An antibody Fv against a gammaproteobacterial transcriptional regulator

The binder covers a surface near the C-terminus of its target, a transcriptional regulator from Gammaproteobacteria. This surface takes in the end of a helix, the loop after it and a charged tail. All structures and binding effects described here are computed predictions, not measurements.

Target sequence: MNAITKAIHIVGLSQLAKECGVTYQAVRKWERGRPPAERCRTIVRVVNERKPGALSLSDLRPDLWPAHEDEPREAA

Starting Fv: VH: EVQLVESGGGLVQPGGSLRLSCAASGFTVSNYSMHWVRQAPGKGLEWVASIRAFYGSTSYADSVKGRFTISADTSKNTAYLQMNSLRAEDTAVYYCARTRYTERGTVTIAYWGQGTLVTVSS VL: DIQMTQSPSSLSASVGDRVTITCRASQSVDSALAWYQQKPGKAPKLLIYSASNLQSGVPSRFSGSRSGTDFTLTISSLQPEDFATYYCQQNLWLPFTFGQGTKVEIK

Modelled complex:
């Protein structure tokens, strides 16, 4: 499941579009491609307010945020 | 090593305010979910609030929403819980806690401070 | 919000007994369930994460299992140091929610 599809399932399509200040069609376009950089922090913020740890910036745009300290990973 | 030290607890009258601090060491506060969990005397655990400062995410239990504010100061590596309009039912030991990432994109509370007592009484 | 119903509220057992504590979620939490041990005057300690995974440093007599929305903590051979209160907690959705606790008393 790609990261935008996951965000839609957690937040809801209408609510995600509202939070990002865009149309639901724009969110569907991100699902087929990738979200613009300026929306990624909002997407991650609202997802994690519901389902903590579910999404990171690197999940949305690994070309912009390599997996590192913005993702809280530790072994048990 | 990861350490969490709470402070700021004490006796306060109903309607009063208090700010709790959670000084963190061994990690950068903004990189992890920080939580407050409270326990009334002789009662169970109740989640209160969380912050993921890097993303600006905050969340609150319904029982404290509008009265409590969680925040973090990265320069001091400290999380805070501002408690306003305090009530007798807010009387509890307040624990600061940090999560760690577990399988499949979930986080689990794995580190706890020793707690700080807040007593709301006339 | 997801309610966690824990049973029993308390139990008494002898050293060496097998102890079972159960927790039911009001809706699916997948395997995002943790078990904590708390001794009087102390902070909780993580025992089990993700329903069945043993936290580092926790004795192997502790184990966890899941069947749908029913979760079980088992202590295979109760030791004197296991006198404590045990809590389950779902960590899939905020707000995180805890069971009401199970106090384990040693005879």
């Amino acid at each position: 499941m790609n990261a935008i599809t996951k965000a839609i399932h957690i937040v809801g399509l209408s609510q995600l579009a509202k939070e990002c200040g865009v149309t639901y069609q724009a969110v569907r376009k991100w699902e087929r491609g990738r979200p613009p950089a300026e929306r990624c922090r909002t997407i991650v913020r609202v997802v994690n307010e519901r389902k903590p740890g579910a999404l990171s910036l690197s999940d949305l745009r690994p070309d912009l945020w390599p997996a590192h300290e913005d993702e809280p990973r530790e072994a048990a | 090593e990861v350490q969490l030290v709470e402070s700021g607890g004490g006796l306060v009258q109903p309607g009063g305010s208090l700010r709790l601090s959670c000084a963190a060491s061994g990690f950068t506060v903004s990189n992890y979910s920080m939580h407050w969990v409270r326990q009334a005397p002789g009662k169970g655990l109740e989640w209160v609030a969380s912050i993921r400062a890097f993303y600006g995410s905050t969340s609150y239990a319904d029982s404290v929403k509008g009265r409590f504010t969680i925040s973090a100061d990265t320069s001091k590596n400290t999380a805070y819980l501002q408690m306003n309009s305090l009530r007798a039912e807010d009387t509890a030991v307040y624990y600061c806690a940090r999560t760690r990432y577990t399988e499949r994109g979930t986080v689990t509370i794995a580190y706890w401070g020793q707690g700080t007592l807040v007593t709301v009484s006339s | 919000d997801i309610q966690m119903t824990q049973s029993p509220s308390s139990l008494s057992a002898s050293v060496g007994d097998r102890v079972t504590i159960t927790c039911r979620a009001s809706q699916s939490v997948d395997s995002a369930l943790a078990w904590y041990q708390q001794k009087p005057g102390k902070a909780p300690k993580l025992l089990i994460y993700s329903a069945s995974n043993l936290q580092s440093g926790v004795p192997s007599r502790f184990s966890g299992s899941r069947s749908g929305t029913d979760f079980t903590l088992t202590i295979s051979s109760l030791q004197p140091e296991d006198f404590a209160t045990y809590y389950c907690q779902q960590n899939l959705w905020l707000p995180f929610t805890f069971g009401q606790g199970t106090k384990v008393e040693i005879k």

Numbering runs sequentially along each chain, not by an antibody scheme. At the start, CDR-H2 lies against target V44, R45, E49, L57 and D70. CDR-L3 covers target E49 to P52, while CDR-H1 and CDR-H3 reach the tail from P72 onward. Each step mutates the running best, initially this Fv, and is compared with it.

Step 1. What happens when heavy-chain T102G and G105R are made in CDR-H3?

Result: Predicted binding is greatly reduced. Heavy-chain T102 has no stable target contact, but G105 makes a backbone-to-backbone hydrogen bond with target A54. The variant cannot be placed reliably. Arginine may crowd this close approach, or the new glycine may loosen the loop.

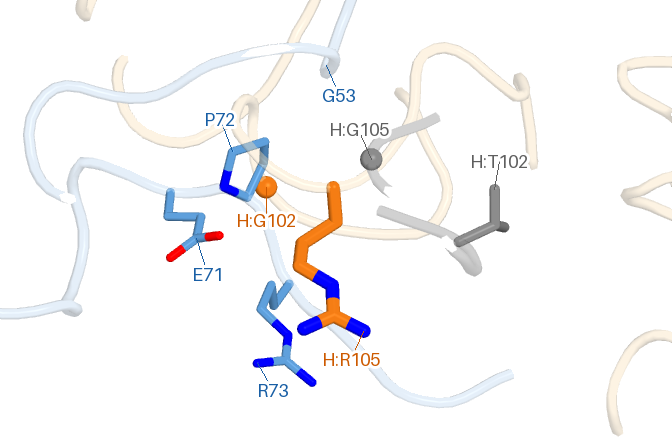
Heavy-chain T102G and G105R are overlaid on the earlier pose near target G53 and E71 to R73, with old side chains gray, new ones orange and target residues blue. Only one of the repeated predictions is pictured each time, with dashes for its possible hydrogen bonds; only those that persist from model to model count as bonds in the text.

Step 2. How does heavy-chain G105R fare alongside light-chain L92W?

Result: Predicted affinity falls sharply. Light-chain L92 rests against target K51 beforehand, but the variant's pose is too uncertain to show what tryptophan does. Suspicion falls on the shared G105R, since glycine permits backbone shapes that arginine resists.

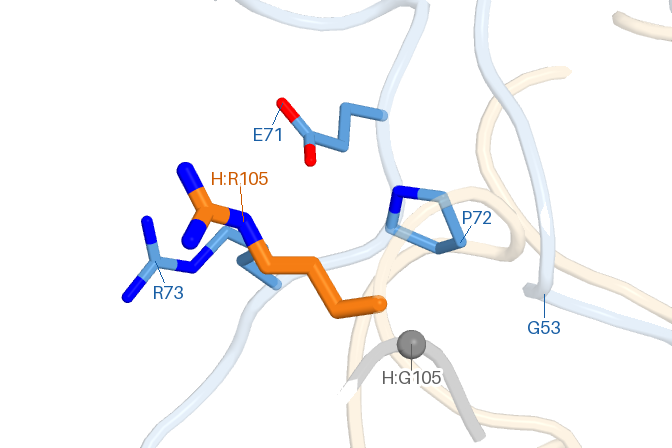
Heavy-chain G105R is overlaid on the earlier pose near target G53 and E71 to R73.

Step 3. What do heavy-chain Y55R and S57N do in CDR-H2?

Result: The modelled interface deteriorates badly, and no dependable pose emerges. Heavy-chain Y55 lies on target V44 and L57, a nonpolar patch that probably suits a ring better than a charge. Heavy-chain S57 hydrogen-bonds to the backbone of target R45 and touches E49, an arrangement asparagine might disturb.

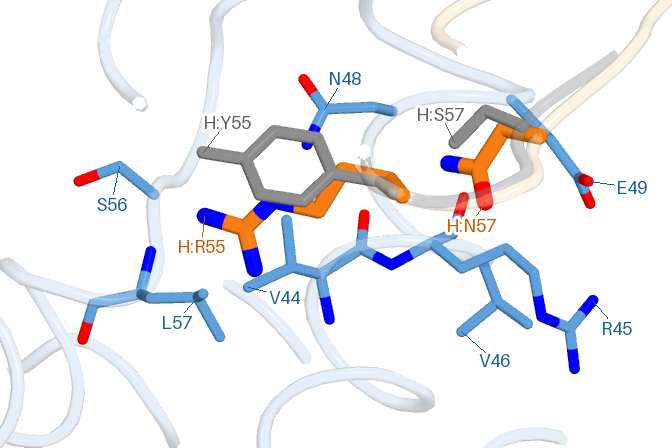
Heavy-chain Y55R and S57N are overlaid on the earlier pose near target V44, R45, E49 and L57.

Step 4. What follows from heavy-chain T58I with light-chain L92W?

Result: Predicted binding is improved, and this variant becomes the running best. Heavy-chain I58 keeps the hydrogen bond to target E49, which uses the binder's backbone, and neighbouring S57 gains contact with target N48. Light-chain W92 meets target K51 as leucine did, and its broad ring may cover the lysine better. Neither mutation can be credited alone, but tryptophan's acceptance here points further to G105R in step 2.

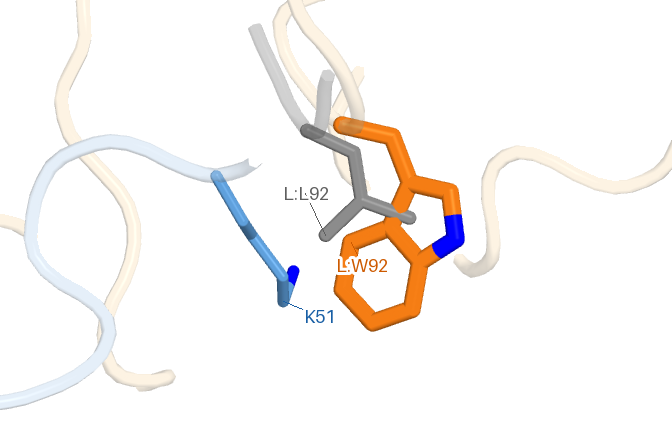
Light-chain L92W is shown beside target K51.

Step 5. How does the design respond to heavy-chain F54M and S57T?

Result: Predicted affinity decreases steeply, with the binder's position left uncertain. In the running best, heavy-chain F54 leans on target D70, and S57 sits against R45 and N48. Methionine lacks the flat ring, and threonine adds a methyl group close to the helix. Either could be responsible.

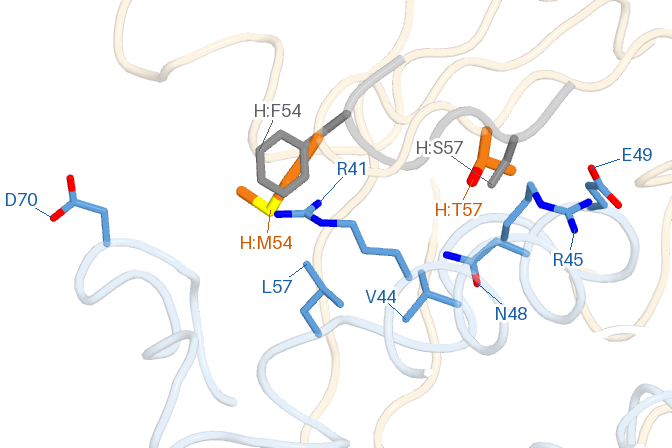
Heavy-chain F54M and S57T are shown with target R45, N48, L57 and D70.

Step 6. What is the effect of heavy-chain Y32W and S33Y in CDR-H1?

Result: Predicted binding is much reduced, and the model settles on no trustworthy pose. Heavy-chain Y32 contacts target P72 and hydrogen-bonds to E74, while S33 only grazes P52. Tryptophan removes the tyrosine hydroxyl, and two enlarged neighbours may not fit.

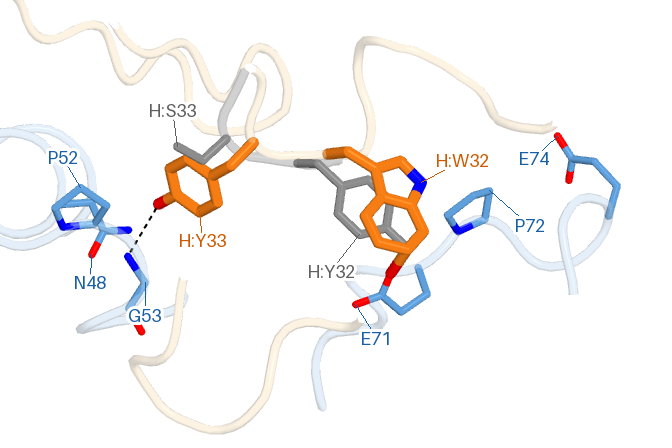
Heavy-chain Y32W and S33Y are shown with target P52, P72 and E74.

Step 7. What comes of heavy-chain G56D and I58Y in CDR-H2?

Result: Predicted affinity falls. Heavy-chain D56 just brushes target R45 and E49, as glycine did, and Y58 retains the backbone hydrogen bond to E49. These contacts do not explain the decline, though aspartate might strain the turn or repel the glutamate.

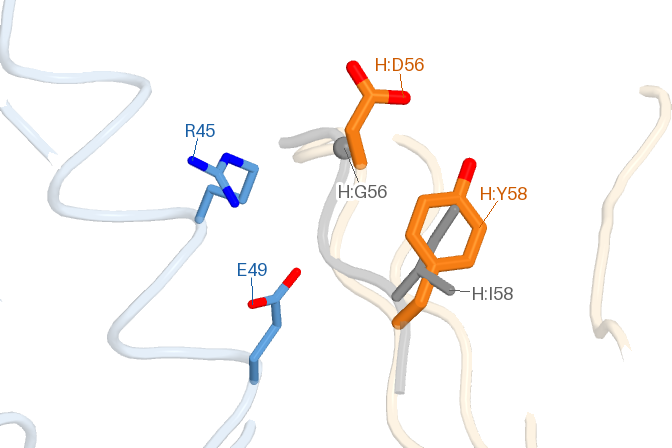
Heavy-chain G56D and I58Y are shown with target R45 and E49.

Step 8. How do heavy-chain F54G and Y101V affect the complex?

Result: The modelled interface deteriorates severely, leaving no reliable placement. Heavy-chain F54 lies against target D70, and Y101 against R73. Glycine and valine probably offer too little surface to replace these two rings on the tail.

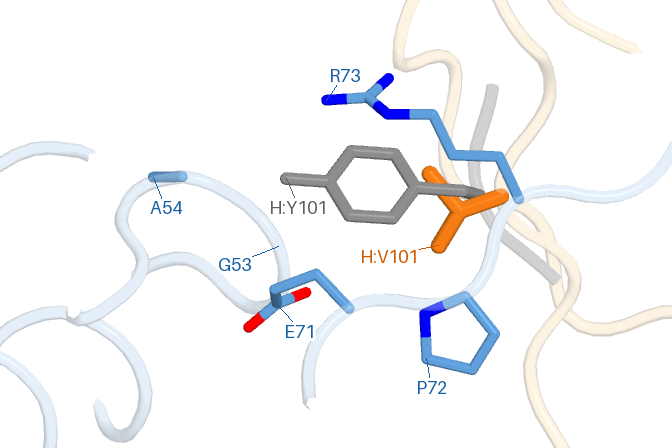
Heavy-chain Y101V is overlaid on the earlier pose near target E71, P72 and R73.

Step 9. What happens with heavy-chain S57Q and light-chain S56F?

Result: Predicted affinity drops a long way, and the pose is uncertain. Glutamine may be too long to reproduce heavy-chain S57's hydrogen bond to the target R45 backbone. Light-chain S56, in CDR-L2, only skims target A76, although the bulkier phenylalanine could also contribute.

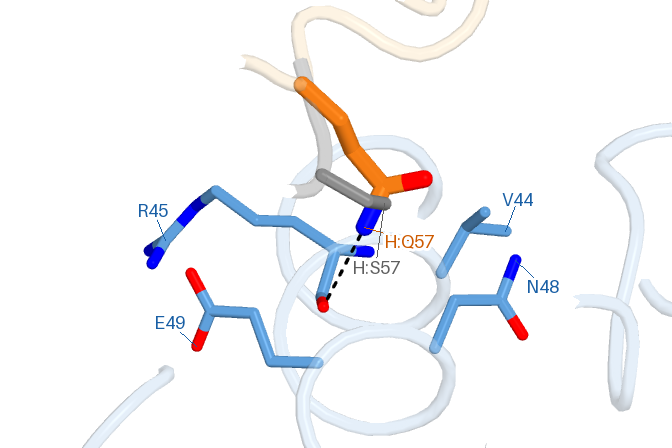
Heavy-chain S57Q is shown with target V44, R45, N48 and E49.

Step 10. And when heavy-chain S57Q is paired with light-chain L94H?

Result: Predicted binding is again greatly reduced, without a credible pose. Light-chain L94 makes a backbone-to-backbone hydrogen bond with target R50 and covers P52, where polar histidine may fit less well. Asparagine, threonine and glutamine at heavy-chain 57 all accompany large losses, suggesting a site sized for serine, though none is tested alone.

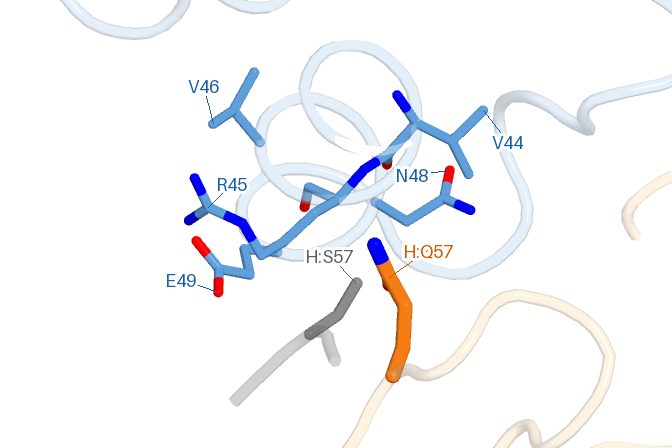
Heavy-chain S57Q is shown with target V44 to V46, N48 and E49.

Step 11. What do heavy-chain Y101K and light-chain S31N bring about?

Result: Predicted affinity decreases markedly. Heavy-chain K101 contacts target E74 in place of tyrosine's partner R73, and light-chain 31 has no lasting contact before or after. Heavy-chain R104 gains a salt bridge to target D59. However, heavy-chain S57 loses target N48, R100 loses A76, and G105 loses its hydrogen bond to A54. The new charge pair apparently cannot offset this wider rearrangement.

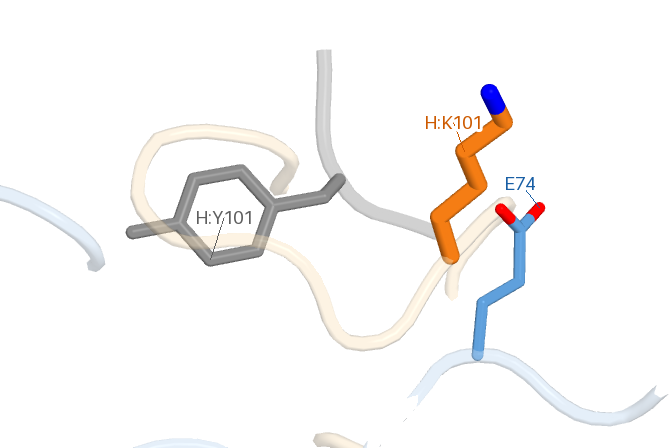
Heavy-chain Y101K is shown beside target E74, with the old binder overlaid on the new pose.

Step 12. How does the Fv take heavy-chain T106M with light-chain F96I?

Result: The modelled interface deteriorates sharply, and no firm pose is found. Heavy-chain T106 lightly touches target K51 and P52, while light-chain F96 sits against P52. Aromatic rings pair well with proline, so isoleucine may be a poorer partner, and methionine may crowd the same loop.

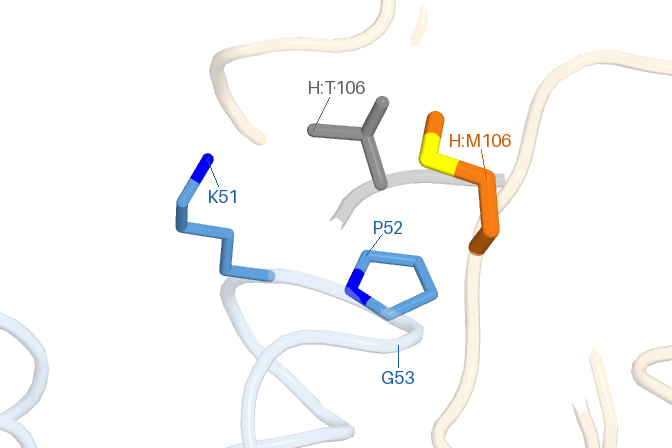
Heavy-chain T106M is overlaid on the earlier pose near target K51, P52 and G53.

Step 13. What follows from heavy-chain V107Y and light-chain L94S?

Result: Predicted binding is heavily reduced, with no clear placement. Both original side chains contact target P52. Tyrosine may overfill the valine's space, while serine, like histidine earlier, gives up leucine's nonpolar surface and might unsettle its backbone bond to target R50.

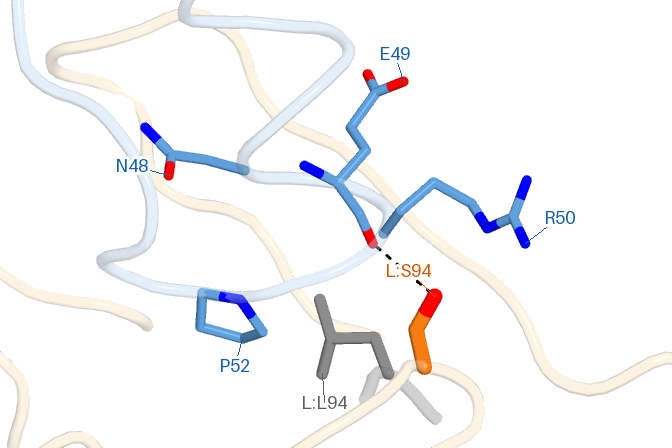
Light-chain L94S is shown with target N48, E49, R50 and P52.

Step 14. What is the effect of heavy-chain F54Q and Y101E?

Result: Predicted affinity falls steeply, and the pose cannot be trusted. The rings against target D70 and R73 are both removed. Glutamate could in principle pair with R73, but the tail is mostly acidic. Valine, lysine and glutamate at heavy-chain 101 all accompany large losses, hinting that the ring matters more than charge.

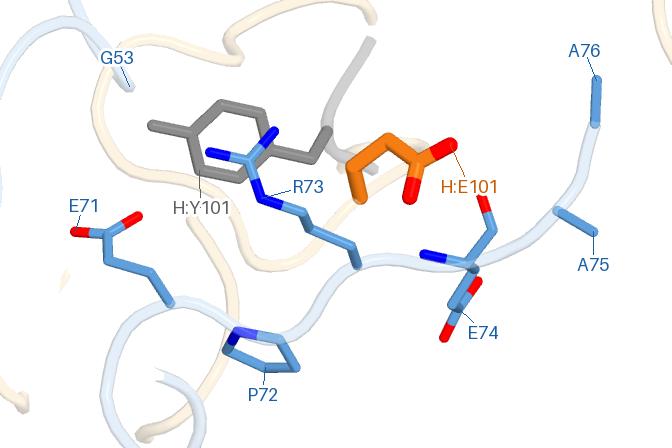
Heavy-chain Y101E is overlaid on the earlier pose near target E71 to A76.

Step 15. How does the design respond to heavy-chain N31G and F54Y?

Result: Predicted affinity rises, making this the running best. Heavy-chain N31 rests on target P72, whereas glycine only brushes D70 to P72, perhaps leaving the tail more room. Heavy-chain Y54 keeps the contact with target D70. Unlike methionine, glycine and glutamine, it preserves a ring, which plausibly matters, but the two mutations' contributions cannot be separated.

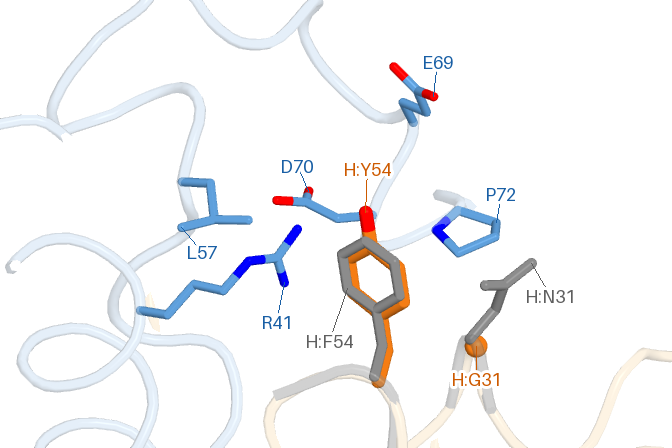
Heavy-chain N31G and F54Y are shown with target E69, D70 and P72.

The best design overall comes from step 15 and carries heavy-chain N31G, F54Y and T58I with light-chain L92W. Its predicted binding is greatly improved over the start, and its interface is modelled with confidence.

Final Fv: VH: EVQLVESGGGLVQPGGSLRLSCAASGFTVSGYSMHWVRQAPGKGLEWVASIRAYYGSISYADSVKGRFTISADTSKNTAYLQMNSLRAEDTAVYYCARTRYTERGTVTIAYWGQGTLVTVSS VL: DIQMTQSPSSLSASVGDRVTITCRASQSVDSALAWYQQKPGKAPKLLIYSASNLQSGVPSRFSGSRSGTDFTLTISSLQPEDFATYYCQQNWWLPFTFGQGTKVEIK

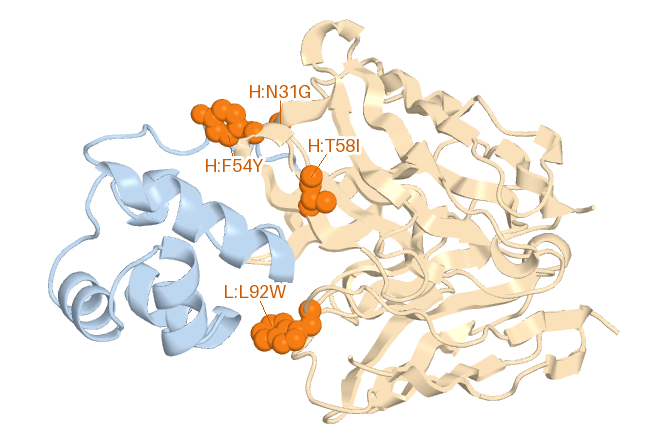
The final complex is shown with the target pale blue, the binder pale orange and side chains that differ from the start as orange spheres.

Along the target's helix, the predictions favor heavy-chain Y55 over V44, N48 and L57, and a small serine at heavy-chain 57 bonding to the R45 backbone. Heavy-chain I58 holds target E49 through its own backbone. At the target's loop, they favor light-chain W92 and W93 against K51, with nonpolar light-chain L94 and heavy-chain V107 around P52.

On the tail, they favor aromatic rings at heavy-chain 54 and 101 against target D70 and R73, and polar partners for the acidic residues. In the final model, heavy-chain R52 and R98 form salt bridges with target E71 and E74, while heavy-chain Y55 and Y111 hydrogen-bond to D70 and E74.

Because every mutation comes in a pair, these preferences are inferences. The predictions argue against removing the contacting rings, enlarging heavy-chain S57 or G105, and placing polar side chains at light-chain 94.